Designing an antibody Fv against leucine-rich repeat-containing protein 8C

A phenylalanine on a short helix marks this site on amniote leucine-rich repeat-containing protein 8C. In the starting design, four heavy-chain side chains gather around its ring, while the light chain lies across neighbouring loops and prolines. All structures and binding outcomes here come from computational prediction, with none measured.

Target, possibly a single domain of the protein: MAFSHNKIEVLPSHLFLCNKIRYLDLSYNDIRFIPPEIGVLQSLQYFSITCNKVESLPDELYFCKKLKTLKIGKNSLSVLSPKIGNLLFLSYLDVKGNHFEILPPELGDCRALKRAGLVVEDALFETLPSDVREQMKAE

Starting Fv: VH: QVQLVQSGAEVKKPGSSVKVSCKASGYILALTANHWVRQAPGQGLEWIGYILAALGVIEYNQKFKDKATITADESTNTAYMELSSLRSEDTAVYYCARLAYYSEYWGQGTLVTVSS VL: DIQMTQSPSTLSASVGDRVTITCSASSSIYSVHWYQQKPGKAPKLLIYTTKRLQSGVPARFSGSGSGTEFTLTISSLQPDDFATYYCHQNNYLPYTFGQGTKVEVK

The two are predicted to dock like this:
Amino acid sequence: MAFSHNKIEVLPSHLFLCNKIRYLDLSYNDIRFIPPEIGVLQSLQYFSITCNKVESLPDELYFCKKLKTLKIGKNSLSVLSPKIGNLLFLSYLDVKGNHFEILPPELGDCRALKRAGLVVEDALFETLPSDVREQMKAE
Amino acid sequence: QVQLVQSGAEVKKPGSSVKVSCKASGYILALTANHWVRQAPGQGLEWIGYILAALGVIEYNQKFKDKATITADESTNTAYMELSSLRSEDTAVYYCARLAYYSEYWGQGTLVTVSS
Amino acid sequence: DIQMTQSPSTLSASVGDRVTITCSASSSIYSVHWYQQKPGKAPKLLIYTTKRLQSGVPARFSGSGSGTEFTLTISSLQPDDFATYYCHQNNYLPYTFGQGTKVEVK
């Protein structure tokens, strides 16, 4: 499902009854809040909220364990939950253009995530522990 | 309009059990985590656990794993918490809650009193 | 388990005072949430994700901190602010609350 480049502020609740959704693109909208119901989308492999106004992500997002691509860039996020480490298939993560000061070391638990798949400011990447950085750079 | 309405106060004898209900309106309870929190008289808040019924996920604070059983009935949009082998130290107000930050709602609380 | 320790346990203050409550985590965490509770009432979320004001919460409330040290500040105490305040973490299981800080009339 794709709703990109609209003026959506609030996600319709009926969306979360469609638990077979594998692809959800909400990029370039005016969304401030992702409902915790997102966690029931157990087939979700691609989720983008690029260029919205999101300040905080619900912990339930990290029940979407089939996620391969997560695009959360260009929002107002300041904290990335350590539960991100539960996403064992995550191979592409865009966190660039937010207000993060650090990244959680639990990104090292995302074994499919390598440096090429991590879109982040260089200075923010350097806040990760050296063993996590080395793991991501290894082929 | 989101609301969580809990069952009424209970007075129980030691060794018995009690089942507290939490009926949600204004949203589908099974699609999000429903949390339970207790507060003993004059004490602070303690997290007991949550259920996300649509996923079959139940998490317990280890302290309460042998005391509390959390369930949900999707057809009635109601969560339950059963407390077993009641003791006087189980006397507390028990809250159910949807702890979703900007979309957060609490039940009114259920006082469970355990006395001989 | 992450222990959350609040300071002070009780605070006597007057209307107009600046009130600061601290919350110390036993190990590093990424965010805390702050709750207000009045007698006989359920807790009310004031601040989520360390510094974000919940809808309808007055601007005199603010939060800050990182790592193991977090603060809730009330810039000018009002009569409605006499209550007990709790910090809460949900970064790691089991989720935990601070023991509470009672703000009472001086």

The antibody's heavy- and light-chain residues carry the prefixes H: and L:, and residues without a prefix belong to the target. Numbering runs sequentially along each chain. Each round makes one or two replacements in the working design, the best so far, and is judged against it.

Round 1. In terms of predicted binding, H:p.Arg98His with L:p.Tyr92Leu is a large step backward. H:Arg98, in CDR-H3, forms a salt bridge with Glu37, while L:Tyr92, in CDR-L3, rests on Pro82 and hydrogen-bonds to Glu106. Histidine is shorter than arginine and mostly uncharged, and leucine has no hydroxyl, so either could cost a polar link. The variant cannot be placed reliably on the target, and both replacements are dropped.

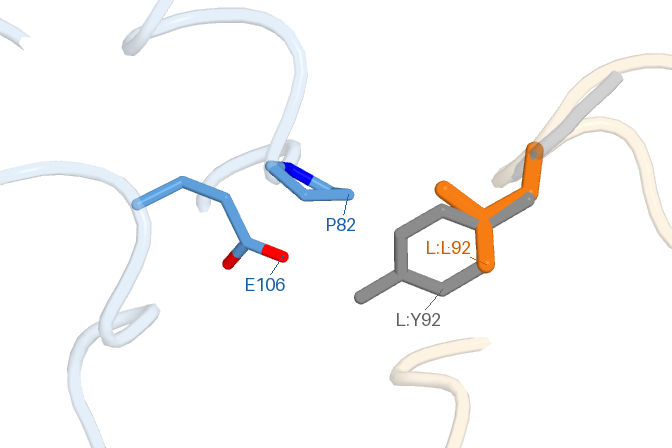
L:p.Tyr92Leu overlaid on the earlier pose near Pro82 and Glu106, with the old side chain gray, the new one orange and target residues blue. Here and below, any dashes link polar atoms that lie close in one sampled model; the text goes by what most predictions agree on, which may be fewer bonds.

Round 2. We assess L:p.Tyr30Lys, and the computed verdict is a large loss. In CDR-L1, the ring of L:Tyr30 lies against Pro82, Ile102 and Pro104. The variant has no dependable pose to inspect, but a flexible, charged lysine is probably a poor cover for this nonpolar patch. Tyrosine stays.

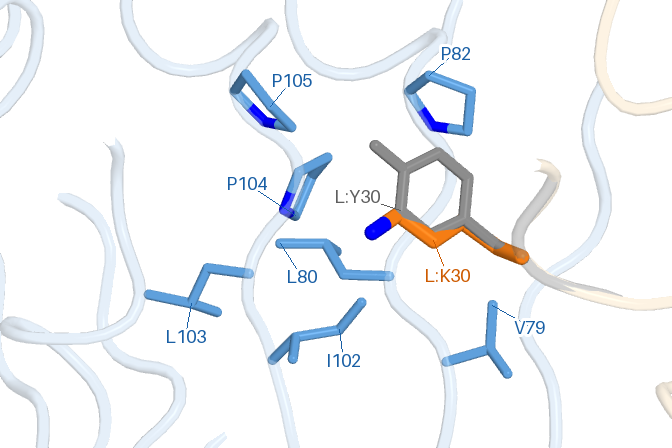
L:p.Tyr30Lys overlaid on the earlier pose, near Pro82, Ile102 and Pro104.

Round 3. As far as binding the target goes, H:p.Ser103His is predicted to be beneficial. The serine in CDR-H3 makes no lasting contact, whereas histidine reaches far enough to graze Phe33, Pro35 and Pro36. Its ring may add a little packing there, although such light contacts are only a partial explanation. H:His103 joins the working design.

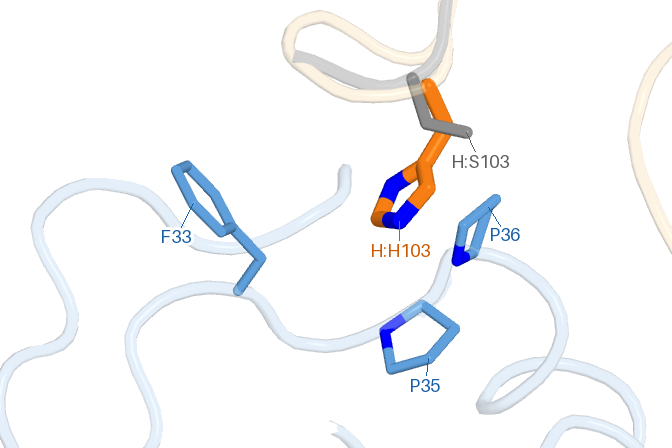
H:p.Ser103His beside Phe33, Pro35 and Pro36.

Round 4. For modelled binding, H:p.Tyr102Arg with L:p.Asn90Gly is a step backward. Arginine keeps the CDR-H3 contact with Phe33 but brings a positive charge close to Arg32. In CDR-L3, glycine preserves the backbone hydrogen bond to Lys83 and loses asparagine's bond to Asp59. Repulsion, the missing bond or both may outweigh the new contacts of L:Tyr30 with Pro105 and Glu106 and of L:Tyr48 with Glu55. Neither replacement is kept.

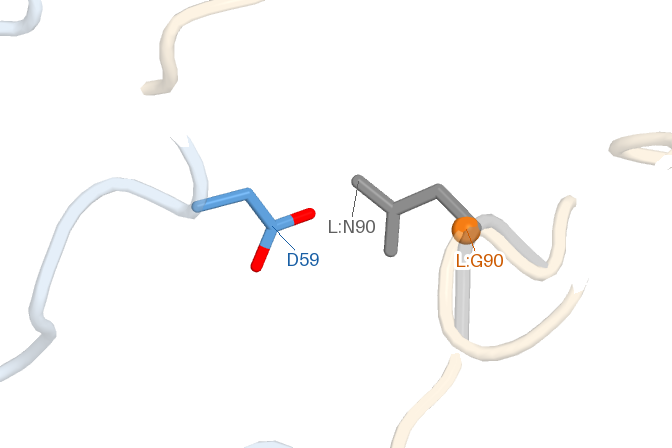
L:p.Asn90Gly beside Asp59.

Round 5. We assess H:p.Leu52Phe, and the computed verdict is a gain. Leucine at this CDR-H2 position touches only Phe63, while phenylalanine also reaches Gly39, Val40 and Glu60. The flat ring seems to fit the surface between these helical residues, where Gly39 leaves room by having no side chain. H:Leu31 loses its contact with Glu37, but H:Phe52 is carried forward.

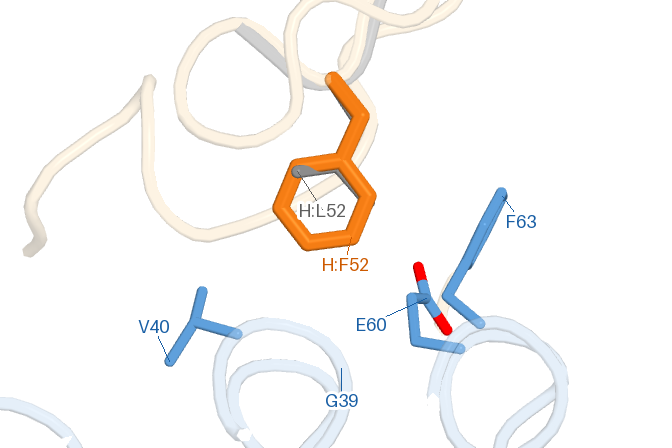
H:p.Leu52Phe among Gly39, Val40, Glu60 and Phe63.

Round 6. Where binding is concerned, H:p.Ala30Gly is predicted to be neutral. Neither residue at this CDR-H1 position keeps up a contact with the target, so removing the methyl group probably costs the interface little. The working design retains alanine.

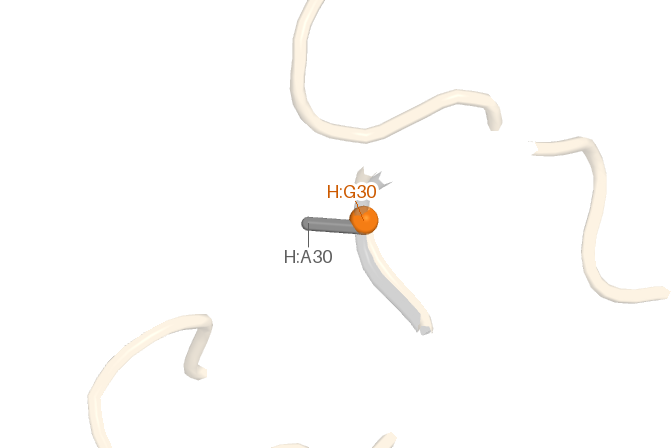
H:p.Ala30Gly, with no target residue near enough to be drawn.

Round 7. In terms of predicted binding, H:p.Phe52Leu with L:p.Ser31Asp is a step backward. Returning to leucine gives up Gly39, Val40 and Glu60, though H:Leu31 regains Glu37. In CDR-L1, aspartate sits against Val79 as serine does. Round 5 suggests that losing the ring is enough to explain the result, which leaves the aspartate's own effect unknown. Both are set aside.

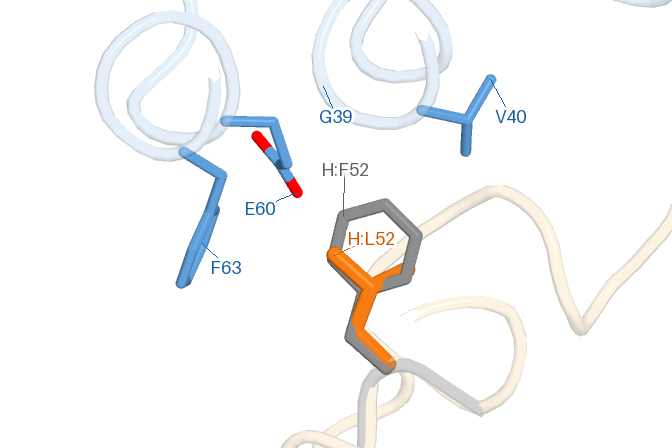
H:p.Phe52Leu among Gly39, Val40, Glu60 and Phe63.

Round 8. We assess H:p.Tyr102Ile, and the computed verdict is neutral. Isoleucine lies against Phe33 just as tyrosine does, which suggests that this contact needs nonpolar surface but no aromatic ring or hydroxyl. With nothing gained, the working design is unchanged.

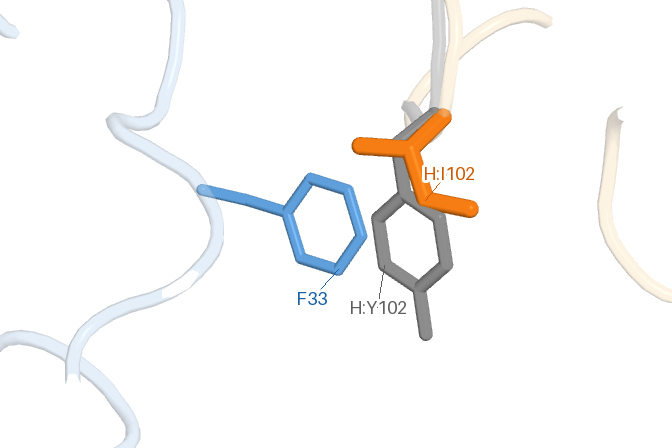
H:p.Tyr102Ile beside Phe33.

Round 9. As far as binding the target goes, H:p.Leu55Phe is predicted to be strongly detrimental. H:Leu55, in CDR-H2, nestles against Gln42 and Phe63, and with phenylalanine there the complex has no trustworthy pose. A rigid ring may be too bulky in a spot that shares Phe63 with several other side chains. Leucine stays.

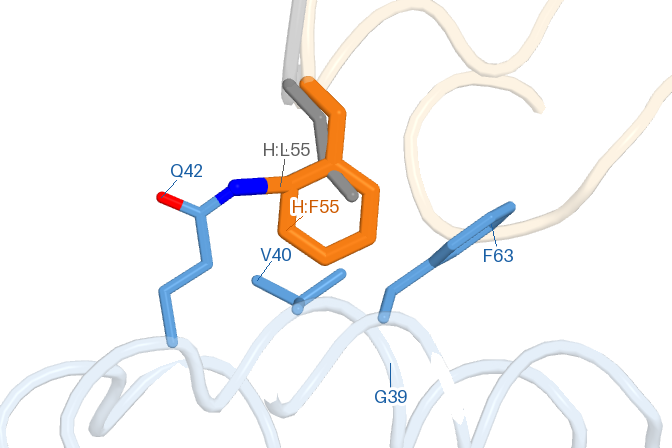
H:p.Leu55Phe near Gly39, Val40, Gln42 and Phe63.

Round 10. For modelled binding, H:p.Tyr50Trp is a step backward. Both residues at this CDR-H2 position lean on Phe63, so the contacts do not explain the loss. The larger indole finds no additional partner, and tyrosine is retained.

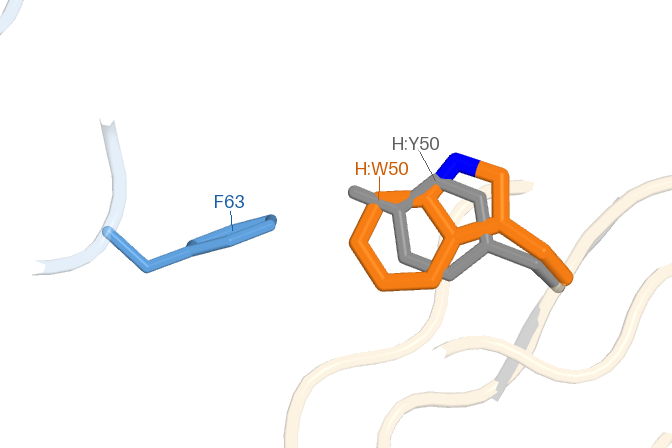
H:p.Tyr50Trp beside Phe63.

Round 11. We assess H:p.Tyr102Pro, and the computed verdict is neutral. Proline maintains the contact with Phe33, while its surroundings shift. H:His103 settles on Phe33 and leaves Pro36, L:Asn91 gains a backbone hydrogen bond to Lys83, and L:Tyr48 and L:Thr49 both lose Ser56. These changes appear to cancel, and the replacement is not adopted in this round.

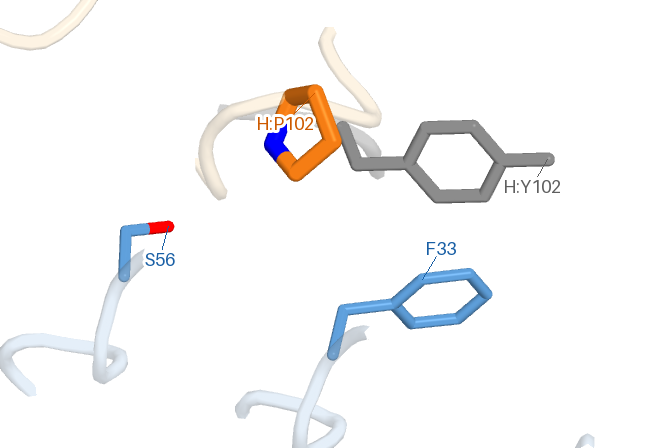
H:p.Tyr102Pro with Phe33 and Ser56.

Round 12. Where binding is concerned, H:p.Ala33Ile with H:p.Tyr102Pro is predicted to be beneficial. In CDR-H1, alanine only brushes Glu60, whereas isoleucine presses against Glu60 and Phe63 and forms a backbone hydrogen bond to Glu60. Proline again meets Phe33, with the same shift of H:His103 and the same light-chain losses at Ser56. H:Tyr101 now makes a backbone hydrogen bond to Ser56, and H:Leu31 recovers Glu37. Since proline alone is neutral, the gain probably comes from isoleucine filling space beside Phe63, perhaps with help from the proline. Both enter the working design.

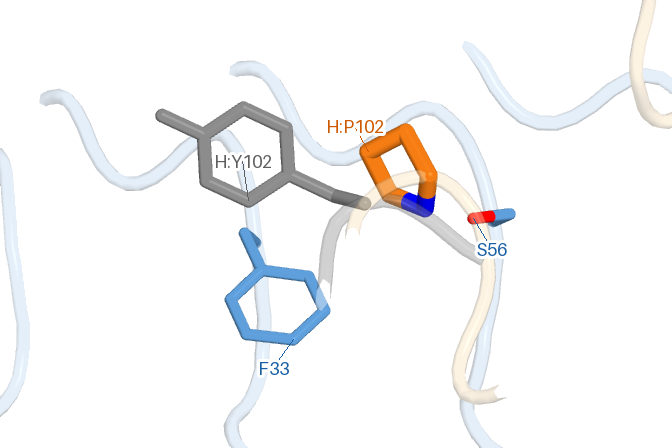
H:p.Tyr102Pro with Phe33 and Ser56, in the variant that also carries H:p.Ala33Ile.

Round 13. In terms of predicted binding, H:p.Leu55Glu with L:p.Tyr95Met is a step backward. Glutamate keeps both of leucine's contacts and adds a hydrogen bond to Gln42, but it puts a charge beside Phe63. In CDR-L3, methionine loses the contact that tyrosine makes with Lys83. The salt bridge from H:Arg98 to Glu37 also disappears. Any of these could outweigh the new bond, and both replacements are discarded.

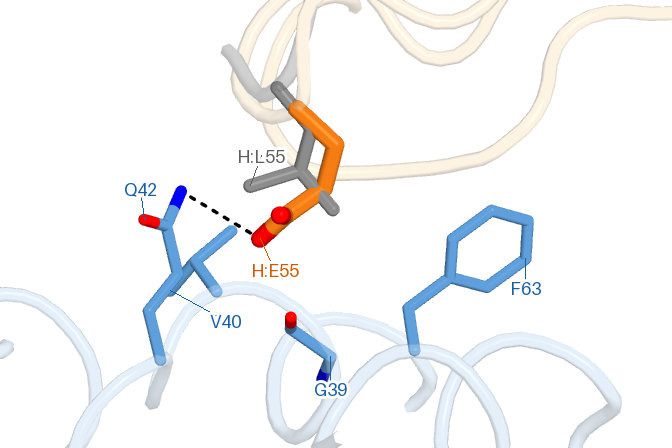
H:p.Leu55Glu near Gly39, Val40, Gln42 and Phe63.

Round 14. We assess H:p.Leu31Gln with H:p.Tyr101Phe, and the computed verdict is neutral. Glutamine in CDR-H1 holds on to Val40 but loses Glu37. In CDR-H3, phenylalanine preserves the bond to Ser56, as we would expect of a backbone interaction that needs no hydroxyl. The pair is tolerated but not taken up.

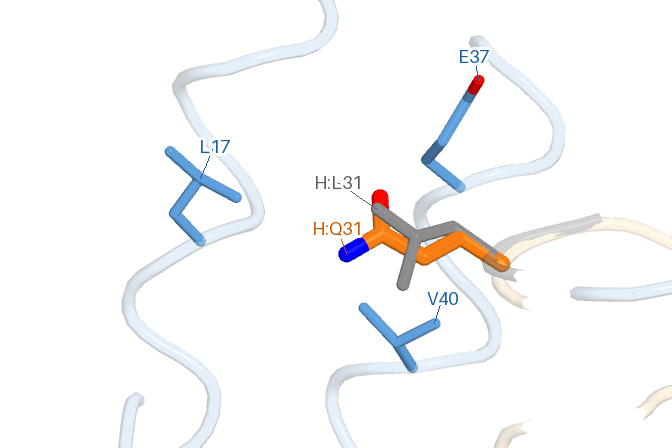
H:p.Leu31Gln near Leu17, Glu37 and Val40.

Round 15. As far as binding the target goes, L:p.Thr49Phe is predicted to be neutral. Threonine in CDR-L2 touches Val79. Phenylalanine adds Ser56, and nearby L:Lys51 gains a salt bridge with Glu101. The contacts leave it unclear why these additions bring no benefit, and threonine remains.

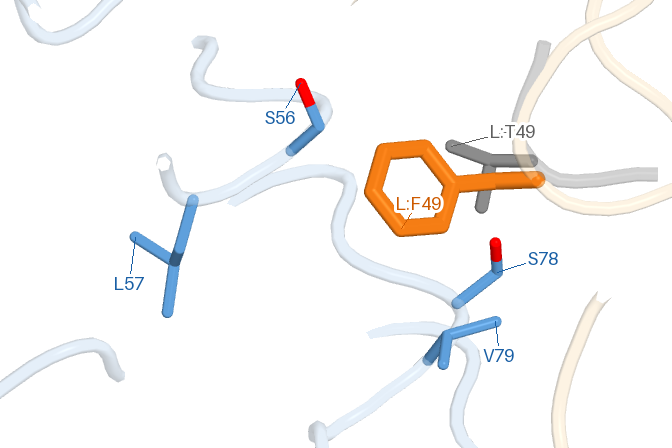
L:p.Thr49Phe near Ser56, Leu57, Ser78 and Val79.

Round 16. For modelled binding, H:p.Leu31Trp is neither a gain nor a loss. Tryptophan keeps leucine's contacts with Glu37 and Val40 and extends to Phe16 and Leu17. Taken with round 14, this suggests a permissive position where covering more surface adds little. Leucine is kept.

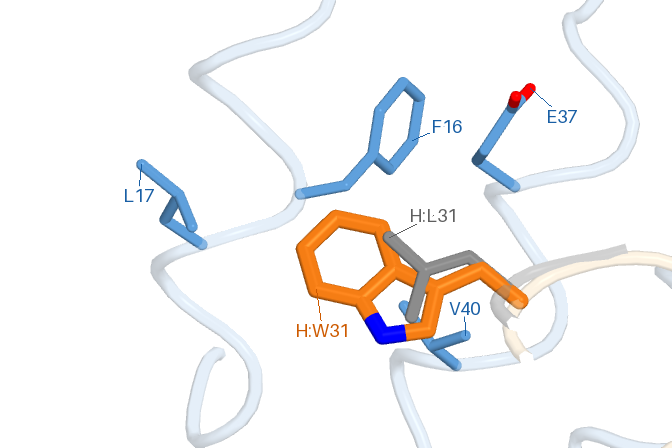
H:p.Leu31Trp among Phe16, Leu17, Glu37 and Val40.

Round 17. We assess H:p.Phe52Trp, and the computed verdict is a loss. Tryptophan touches the same four residues as phenylalanine, but H:Ile33 loses its backbone bond to Glu60, and both H:Ile33 and H:Tyr50 lose Phe63. A new hydrogen bond from L:Tyr95 to Lys83 does not appear to compensate. The indole probably crowds its neighbours, making leucine too small here and tryptophan too large. Phenylalanine stays.

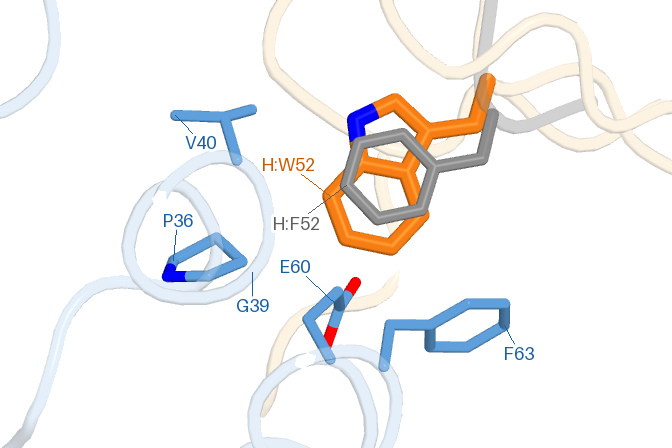
H:p.Phe52Trp among Pro36, Gly39, Val40, Glu60 and Phe63.

The best design overall comes from round 12 and carries H:p.Ala33Ile, H:p.Leu52Phe, H:p.Tyr102Pro and H:p.Ser103His, with the light chain unchanged. Its interface is modelled with confidence, and it is predicted to bind far better than the starting Fv.

Final Fv: VH: QVQLVQSGAEVKKPGSSVKVSCKASGYILALTINHWVRQAPGQGLEWIGYIFAALGVIEYNQKFKDKATITADESTNTAYMELSSLRSEDTAVYYCARLAYPHEYWGQGTLVTVSS VL: DIQMTQSPSTLSASVGDRVTITCSASSSIYSVHWYQQKPGKAPKLLIYTTKRLQSGVPARFSGSGSGTEFTLTISSLQPDDFATYYCHQNNYLPYTFGQGTKVEVK

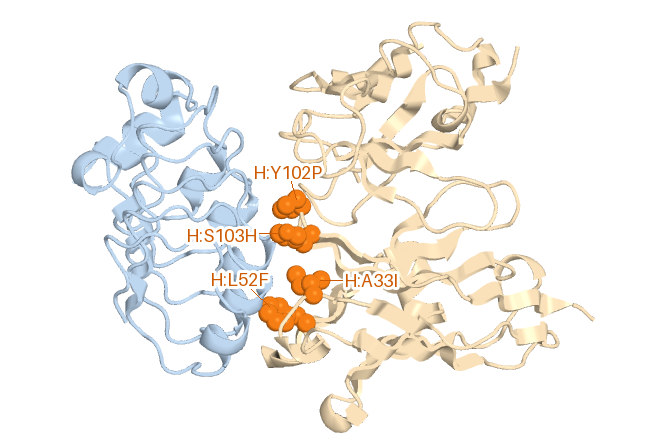
The whole final complex, with the target pale blue, the antibody pale orange and side chains that differ from the start shown as orange spheres.

The predictions favor a closely fitted nonpolar cluster around Phe63, made of H:Ile33, H:Tyr50, H:Phe52, H:Leu55 and H:Val57. Size matters within it: phenylalanine suits H:52, but tryptophan at H:50 or H:52 and phenylalanine at H:55 are best avoided. At a second nonpolar patch, formed by Pro82, Ile102 and Pro104, the predictions strongly prefer the ring of L:Tyr30 to a lysine. Beside Phe33, they prefer histidine to serine at H:103 and accept tyrosine, isoleucine or proline at H:102.

Around these patches, the favored design pairs H:Arg98 with Glu37, L:Asn90 with Asp59 and L:Tyr92 with Glu106, and rests L:Tyr95 on Lys83. Keeping these is prudent, as is avoiding a positive charge near Arg32 or a negative one beside Phe63, though all this evidence comes from paired replacements. Extra bulk at H:31 or L:49 brings no predicted reward. What the predictions favor most is filling the space beside Phe63 without displacing the side chains already there.